The target, a DUF6314 domain-containing protein from Rhodobacterales: MLTLADFAGTWRLHRTIEDHLGPPGRFEGVASLRPEGDGLRYREDGVLRLGDGPAMAAHRDYLWHHAGDLIEVRFPDGRPFHAFRPEGCAPGTDHPCGLDLYRVTYDVTAWPAWGTEWVVTGPAKDYRMRSAYRRA

The starting binder, a nanobody, numbered sequentially along its chain: QVQLQESGGGLVQAGGSLRLSCAASGSTSLIGIMGWYRQAPGKEREQVAGITKKDYIEYADSVKGRFTISRDNDTVYLQMNSLKPEDTAVYYCAAEVLTYDGIDDDYIYWGQGTQVTVSS

The predicted pose of the binder on its target:
Amino acid sequence: MLTLADFAGTWRLHRTIEDHLGPPGRFEGVASLRPEGDGLRYREDGVLRLGDGPAMAAHRDYLWHHAGDLIEVRFPDGRPFHAFRPEGCAPGTDHPCGLDLYRVTYDVTAWPAWGTEWVVTGPAKDYRMRSAYRRA
Amino acid sequence: QVQLQESGGGLVQAGGSLRLSCAASGSTSLIGIMGWYRQAPGKEREQVAGITKKDYIEYADSVKGRFTISRDNDTVYLQMNSLKPEDTAVYYCAAEVLTYDGIDDDYIYWGQGTQVTVSS
């Protein structure tokens, strides 16, 4: 079973988005997980393209901490987001937000390559997002 | 980037009608919700109506039955009937875009606003 420290460092990130309400998306970028407090600060920066559209800069941040055998992921302001077990290929905890539902799966079976899949549904949302991480 | 251009505001007598339009341009494939907000002097901006890509529609209670939102591709309309002096405000078109980042998708692009004035 991996620990939080195993994720530290810099990762090349490739993401595909299958949006059932819009064009497909691609994201290419870099993610870093660096020590901050008693956890890691996750930061990704990159470029998103939807269909044949223009390149769009994009970024996001999260906070990662141990919660027992789980890794808890929070938004930068500390609000909870989800948690996952860093072992095998398993679903993390669901994240309901208003009428939207965010479901995630983490796959660490090919470590140090790892990835996630998000399935997001709601009144204005219907997409699946797959992210692949490789050490930089 | 999303740009929003409103039109259709103006001065109208109570009981009259106006139709607002808002055309979106730019990265419009990211837009999940379009709608209208309004702000009267000294008050907070409030949602009037919204419509999603799935055509789910929501109205503020104060306008239900009098206002109708509709969408044609990247253009949204607000038909305002039976107008009252209390409807006087600057009306803003709004577009909420997807960021594909969990719940941090409340980025809202705003139009410049169009004045609606309802005289008694």
């Amino acid at each position: 079973m991996l620990t939080l420290a195993d994720f530290a460092g810099t990762w090349r990130l490739h993401r595909t988005i299958e949006d059932h309400l819009g064009p497909p998306g691609r994201f290419e970028g870099v993610a870093s997980l660096r020590p901050e407090g008693d956890g890691l600060r996750y930061r990704e920066d990159g470029v998103l393209r939807l269909g044949d559209g223009p390149a769009m800069a994009a970024h996001r941040d999260y906070l990662w901490h141990h919660a027992g055998d789980l890794i808890e992921v929070r938004f930068p302001d500390g609000r909870p987001f989800h948690a996952f077990r860093p072992e095998g290929c398993a679903p993390g905890t669901d994240h309901p937000c208003g009428l939207d539902l965010y479901r995630v799966t983490y796959d660490v079976t090919a470590w140090p390559a790892w990835g996630t899949e998000w399935v997001v549904t709601g009144p204005a949302k219907d997409y699946r997002m797959r992210s692949a991480y490789r050490r930089a | 980037q999303v740009q929003l251009q409103e039109s259709g505001g103006g001065l109208v007598q109570a009981g009259g009608s106006l139709r607002l339009s808002c055309a979106a341009s730019g990265s419009t494939s990211l837009i999940g919700i379009m709608g209208w907000y309004r702000q009267a002097p000294g008050k907070e901006r409030e949602q009037v109506a919204g419509i999603t890509k799935k055509d789910y529609i929501e109205y503020a209670d104060s306008v239900k039955g009098r206002f109708t939102i509709s969408r044609d591709n990247d253009t949204v309309y607000l038909q305002m009937n039976s107008l009252k002096p209390e409807d006087t405000a600057v009306y803003y078109c709004a577009a909420e875009v997807l960021t594909y980042d969990g719940i941090d998708d409340d980025y809202i692009y705003w139009g410049q606003g169009t004045q609606v004035t309802v005289s008694s």

The site lay across several target strands and adjoining loops. The binder's CDR1 and CDR2 met the loops carrying Leu21, Pro23, Pro123 and Ala124. CDR3 placed Tyr100 beside the target's Ile17, Asp19 and Tyr127, and also reached an aromatic patch around Phe75.

All structures and changes in binding described here were computed, and none was measured. Throughout, swapped residues belong to the binder and the residues they touch to the target. Each step was compared with the reference, the best design up to that point.

Step 1 swapped Leu98 to Asp, Ile103 to Pro and Asp105 to Ser. Leu98 had rested on Lys125, Ile103 on Phe75, His95, Cys97 and Tyr102, and Asp105 had bonded with Tyr102 and Lys125. The result was expected to be a stronger binder and became the reference. Asp98 formed a salt bridge with Lys125 and a hydrogen bond to Tyr127, Pro103 added Phe81 to its neighbours, and Ser105 had no lasting partner. Relocating the acid and covering more of the patch may both have helped.

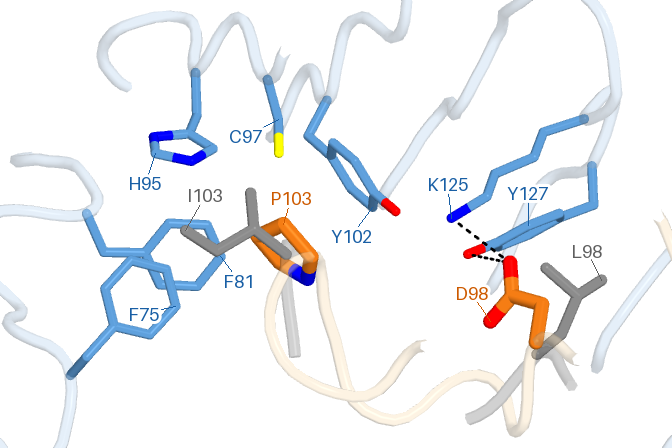
Ile103 to Pro and Leu98 to Asp are shown with old side chains gray, new ones orange, and target residues, including Phe81 and Lys125, blue. Here and below, any dashes link polar atoms that lie close in one sampled model; some don't hold up in repeat predictions, and the text doesn't count them.

Step 2 changed Thr52 to Ser and Asp101 to Ala. Thr52 had touched Pro123 and Ala124, hydrogen-bonding to the former's backbone, while the backbone of Asp101 bonded to Tyr62. A stronger binder was predicted, and both swaps were kept. Ser52 preserved its hydrogen bond, Ala101 only grazed Arg60 and Tyr62, and binder Tyr56 gained target Leu99. These contacts did not clearly explain the gain.

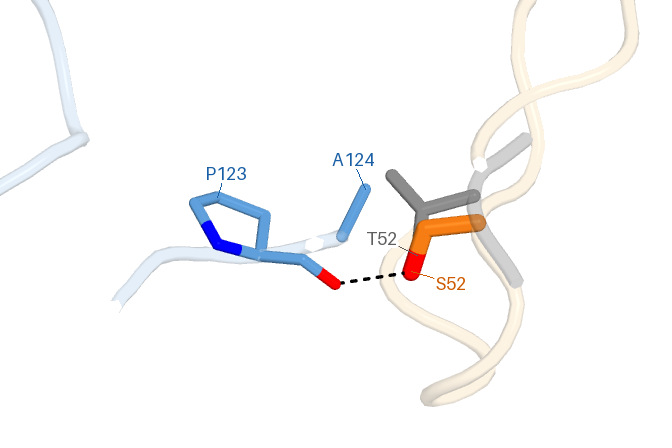
Thr52 to Ser is shown beside target Pro123 and Ala124.

Step 3 tried Gly32 to Arg and Ile33 to Asp. Gly32 had brushed Ala124, and Ile33 had leaned on it. This design was expected to be a weaker binder. Arg32 formed a salt bridge with Asp19, but Asp33 scarcely reached Ala124. Losing a nonpolar contact or glycine's flexibility may have outweighed the new charge pair.

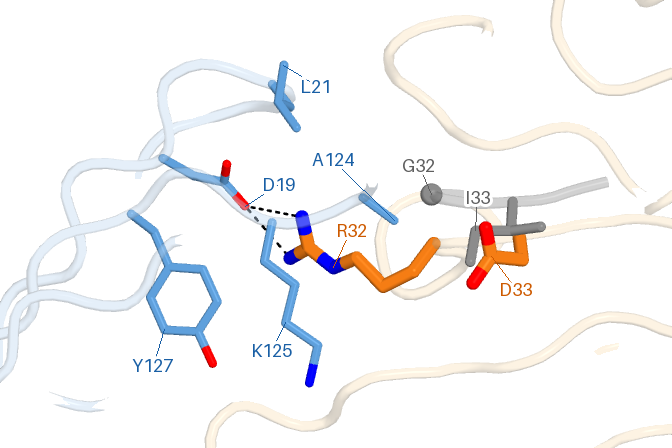
Gly32 to Arg and Ile33 to Asp appear with target Asp19 and Ala124.

Step 4 swapped Lys54 to Arg and Asp106 to Tyr. Lys54 had touched Leu21 and Pro123 and bonded to the backbone of Gly122 and Lys125; Asp106 had paired with Lys125, near the target's like-charged Asp100. The prediction was a weaker binder. Arg54 kept only Leu21, and Tyr106 replaced the salt bridge with a hydrogen bond and packing. Lost polar contacts probably cost more than relieving the repulsion saved.

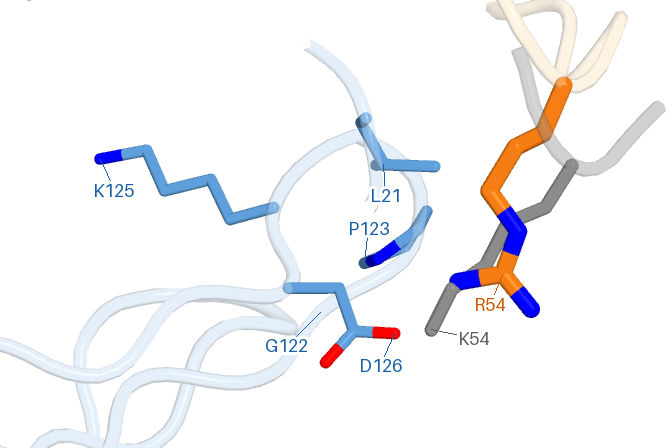
Lys54 to Arg is drawn with target Leu21, Gly122 and Lys125.

Step 5 combined Gly32 to Arg and Ile33 to Asp, both beside Ala124, with Asp104 to Gly, which removed a salt bridge to Arg79. It was expected to be a weaker binder. Arg32 again paired with Asp19, Asp33 made little contact, and Gly104 skimmed Cys97. The extra swap did not rescue the CDR1 pair.

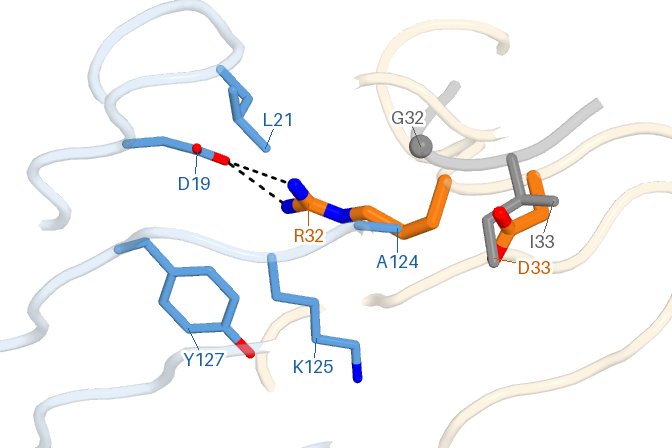
Gly32 to Arg and Ile33 to Asp are shown near target Asp19 and Tyr127.

Step 6 changed Thr99 to Ile, Tyr100 to Trp and Gly102 to Gln. Tyr100 had nestled among Ile17, Leu50 and Tyr127 and hydrogen-bonded to Asp19, whereas Thr99 only brushed Leu48, and Gly102 grazed Arg60, Tyr62 and Tyr102. A far weaker binder was predicted. It could not be placed reliably on the target, so loss of the tyrosine hydroxyl and crowding remained guesses.

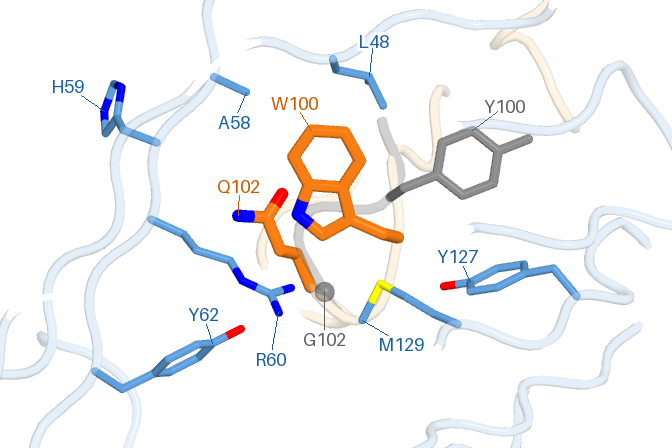
Tyr100 to Trp and Gly102 to Gln appear with target Arg60, Tyr62 and Tyr127.

Step 7 tried Tyr56 to Phe, Pro103 to Ser and Asp104 to Glu. Tyr56 had touched Leu99 and Pro123, Pro103 the aromatic patch, and Asp104 Arg79. The variant was expected to be a much weaker binder. No trustworthy complex emerged, though a small polar serine would plausibly suit the patch poorly.

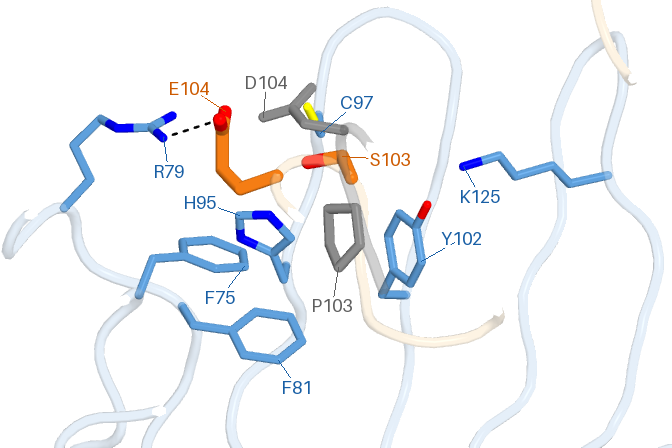
Pro103 to Ser and Asp104 to Glu are drawn with target Phe75, Arg79 and Phe81.

Step 8 swapped Ile33 to Leu and Asp104 to Gly, replacing residues that had met Ala124 and Arg79, respectively. This design was expected to be a stronger binder and became the reference. Leu33 hardly reached Ala124 and Gly104 just brushed Cys97, while binder Tyr100 gained target Met129. Glycine may have eased the turn after Pro103, but neither swap was tested alone.

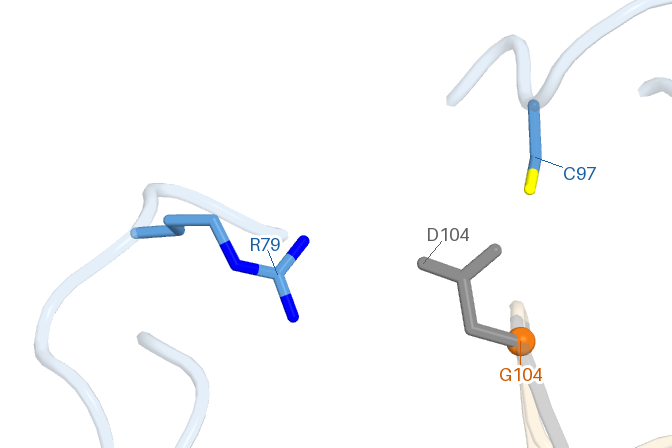
Asp104 to Gly is shown with target Arg79 and Cys97.

Step 9 changed Gly32 to Arg, Lys54 to Arg and Gly102 to Ser. The glycines had made only glancing contacts, while Lys54 held Leu21 and the Gly122 backbone. The prediction was a far weaker binder. Arg32 paired with Asp19, Arg54 with Asp126, and Ser102 bonded to Tyr62, yet binder residues 52 to 54 all lost their hydrogen bonds to the target backbone. Those bonds may have mattered more than the new salt bridges.

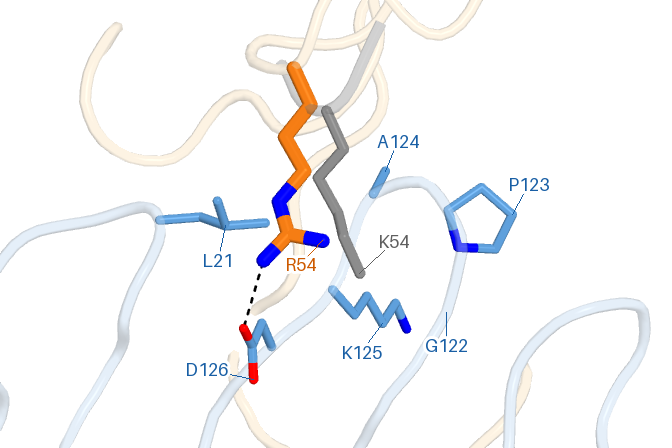
Lys54 to Arg appears beside target Leu21, Gly122 and Asp126.

Step 10 tried Gly32 to Arg, Asp98 to Leu and Pro103 to Ile. Gly32 had lain near Ala124, Asp98 had bonded to Lys125 and Tyr127, and Pro103 had covered the patch. A much weaker binder was expected. Arg32 found Asp19 again and Ile103 kept proline's neighbours, but Leu98 offered only packing. The missing polar bonds were one likely cost.

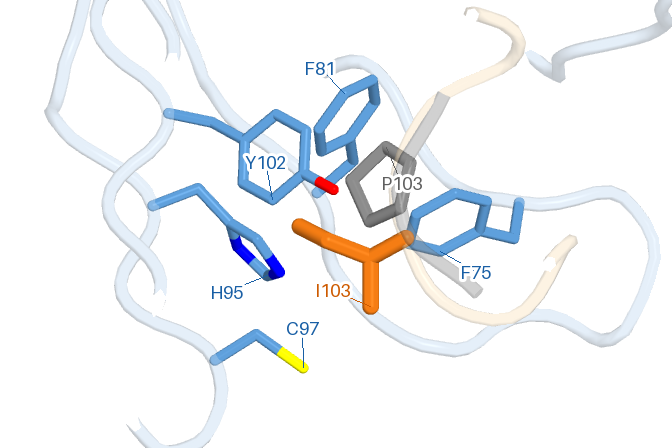
Pro103 to Ile is shown among target Phe75, Phe81 and His95.

Step 11 swapped Gly32 to Asn, Thr99 to Asp and Gly102 to Tyr, at positions that had lightly touched Ala124, Leu48 and the Tyr62 area, respectively. The result was expected to be a far weaker binder. The new tyrosine lay against Tyr62 and Phe75, the other two stayed peripheral, and binder Lys53 lost its bond to Leu21. Added bulk may have disturbed the fit.

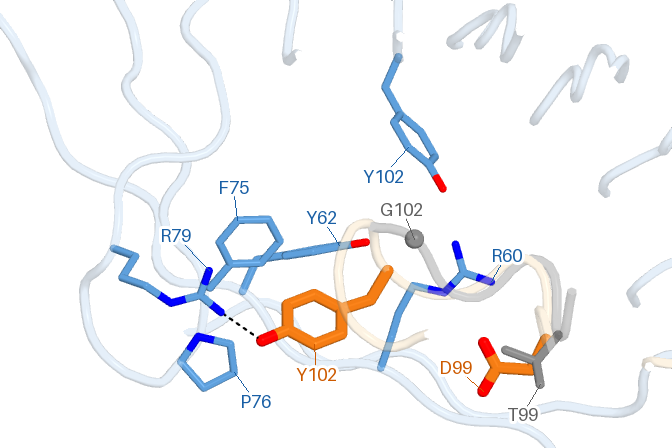
Gly102 to Tyr and Thr99 to Asp appear with target Arg60, Tyr62 and Phe75.

Step 12 changed Ser52 to Arg and Gly102 to Gln. Ser52 had bonded to the Pro123 backbone and touched Ala124; Gly102 had skirted Arg60, Tyr62 and Tyr102. Modelling pointed to a much weaker binder. Arg52 paired with Asp19 and Gln102 met Arg60, but the binder shifted, and its Lys53 and Lys54 lost their bonds to the target backbone. The larger side chains probably did not fit the earlier arrangement.

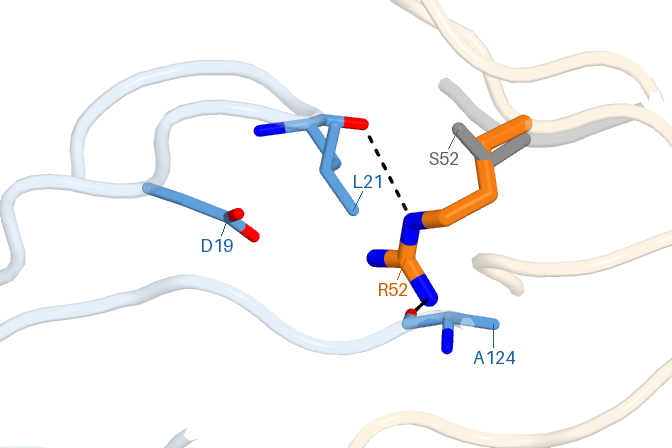
Ser52 to Arg is shown near target Asp19, Leu21 and Ala124, with the old binder overlaid on the new pose.

Step 13 tried Asp98 to His and Pro103 to Leu, replacing a partner of Lys125 and Tyr127 and the residue on the aromatic patch. This was expected to be a far weaker binder. Its placement was too uncertain to read contacts, although losing the negative charge or proline's rigidity could have contributed.

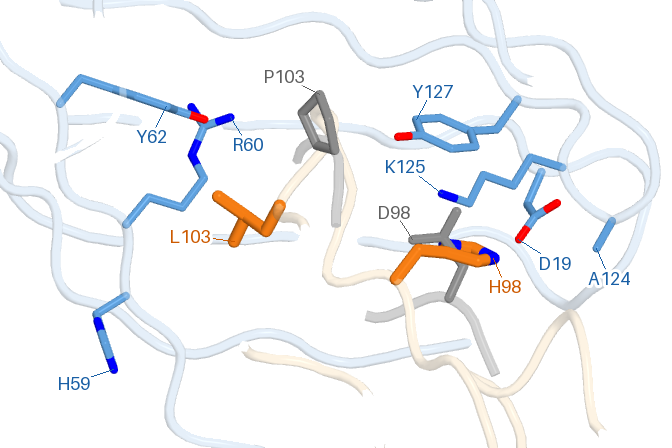
Pro103 to Leu and Asp98 to His are drawn with target Tyr62, Lys125 and Tyr127.

Step 14 swapped Tyr56 to Phe and Gly104 to Trp. Tyr56 had rested on Leu99 and Pro123, and Gly104 had grazed Cys97. A weaker binder was predicted. Phe56 kept both neighbours and Trp104 spread over Phe75, Arg79 and Cys97, so the contacts did not account for the loss.

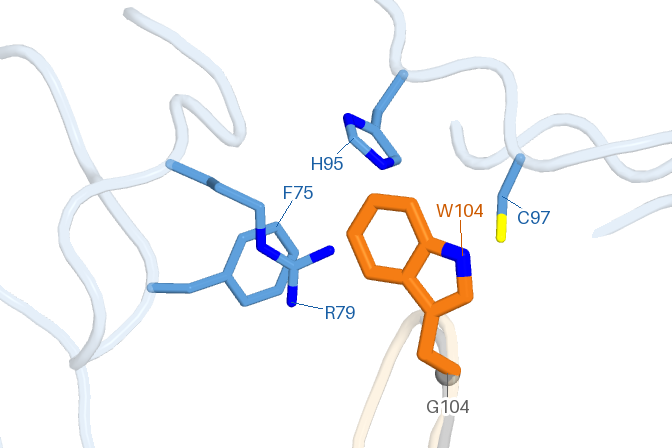
Gly104 to Trp appears with target Phe75, Arg79 and Cys97.

Step 15 changed Pro103 to Tyr and Gly104 to Val, where proline had covered the patch and glycine had skimmed Cys97. The expectation was a much weaker binder. No dependable structure resulted, but the proline and glycine may have allowed a turn that the bulkier pair could not.

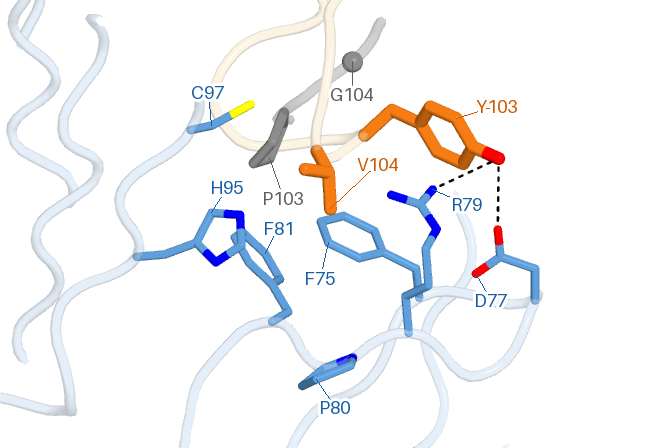
Pro103 to Tyr and Gly104 to Val are shown with target Phe75, Phe81 and Cys97.

Step 16 tried Tyr56 to His, Ala101 to Gln and Pro103 to Ile. Tyr56 had met Leu99 and Pro123, Ala101 had brushed Arg60 and Tyr62, and Pro103 had occupied the patch. The design was expected to be a far weaker binder. His56 lost Leu99, Gln101 reached Ala58, and binder Tyr100 left Met129. Ile103 again matched proline's contacts, hinting that any advantage of proline lay in loop shape.

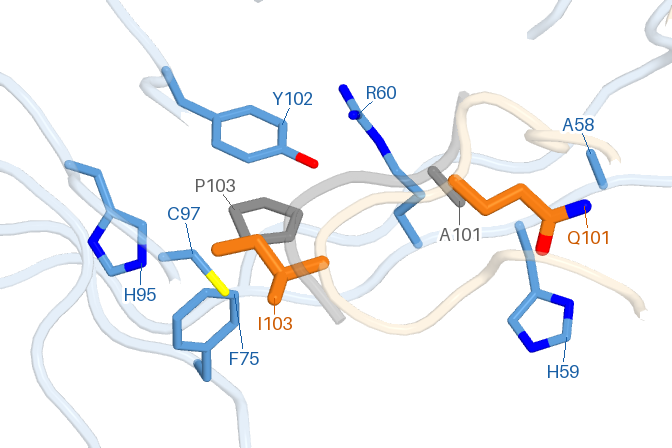
Pro103 to Ile and Ala101 to Gln appear with target Ala58, Phe75 and His95.

Step 17 swapped Ser29 to Met and Lys53 to Trp. Ser29 had grazed Leu21 through Pro23, and Lys53 had bonded to the Leu21 backbone. A much weaker binder was predicted. Met29 reached Leu50, but Trp53 found no stable partner, and binder Ser52 and Lys54 lost their bonds to the target backbone. A loosened CDR2 was the likely cause.

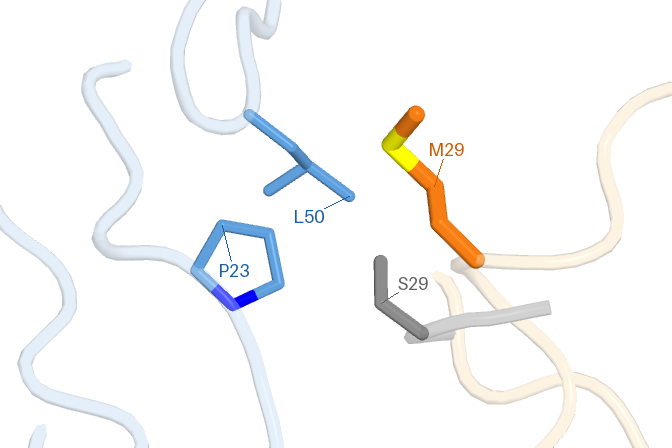
Ser29 to Met is drawn beside target Pro23 and Leu50.

The best design came from step 8 and carried the swaps of steps 1, 2 and 8. It was expected to be a far stronger binder than the start, with moderate confidence in its modelled interface.

Its sequence: QVQLQESGGGLVQAGGSLRLSCAASGSTSLIGLMGWYRQAPGKEREQVAGISKKDYIEYADSVKGRFTISRDNDTVYLQMNSLKPEDTAVYYCAAEVDTYAGPGSDYIYWGQGTQVTVSS

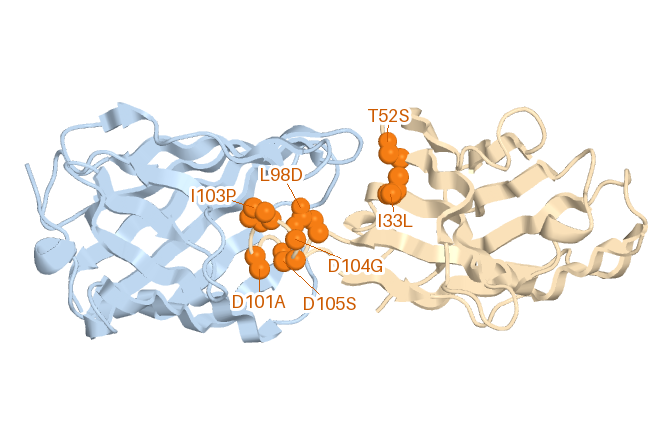
The final complex is shown with the target pale blue, the binder pale orange and the changed side chains as orange spheres.

Every step combined swaps, so preferences at single positions remained inferences. In the binder's CDR3, the predictions favored an acid at 98 for target Lys125 and Tyr127, tyrosine at 100 for Asp19 and its nonpolar surroundings, proline at 103 on the aromatic patch, and Asp106 as another partner for Lys125. In CDR2 they favored Ser52, Lys53 and Lys54 hydrogen-bonding to the target's loop backbones, with Tyr56 against Leu99 and Pro123. Leu30 of CDR1, never varied, covered Pro23 and Leu50.

The predictions also favored small binder residues at 101 and 104, and went against every design that replaced Gly32, Gly102 or Pro103. Added arginines and bulky aromatics often made new contacts, yet every design carrying them was expected to be a weaker binder.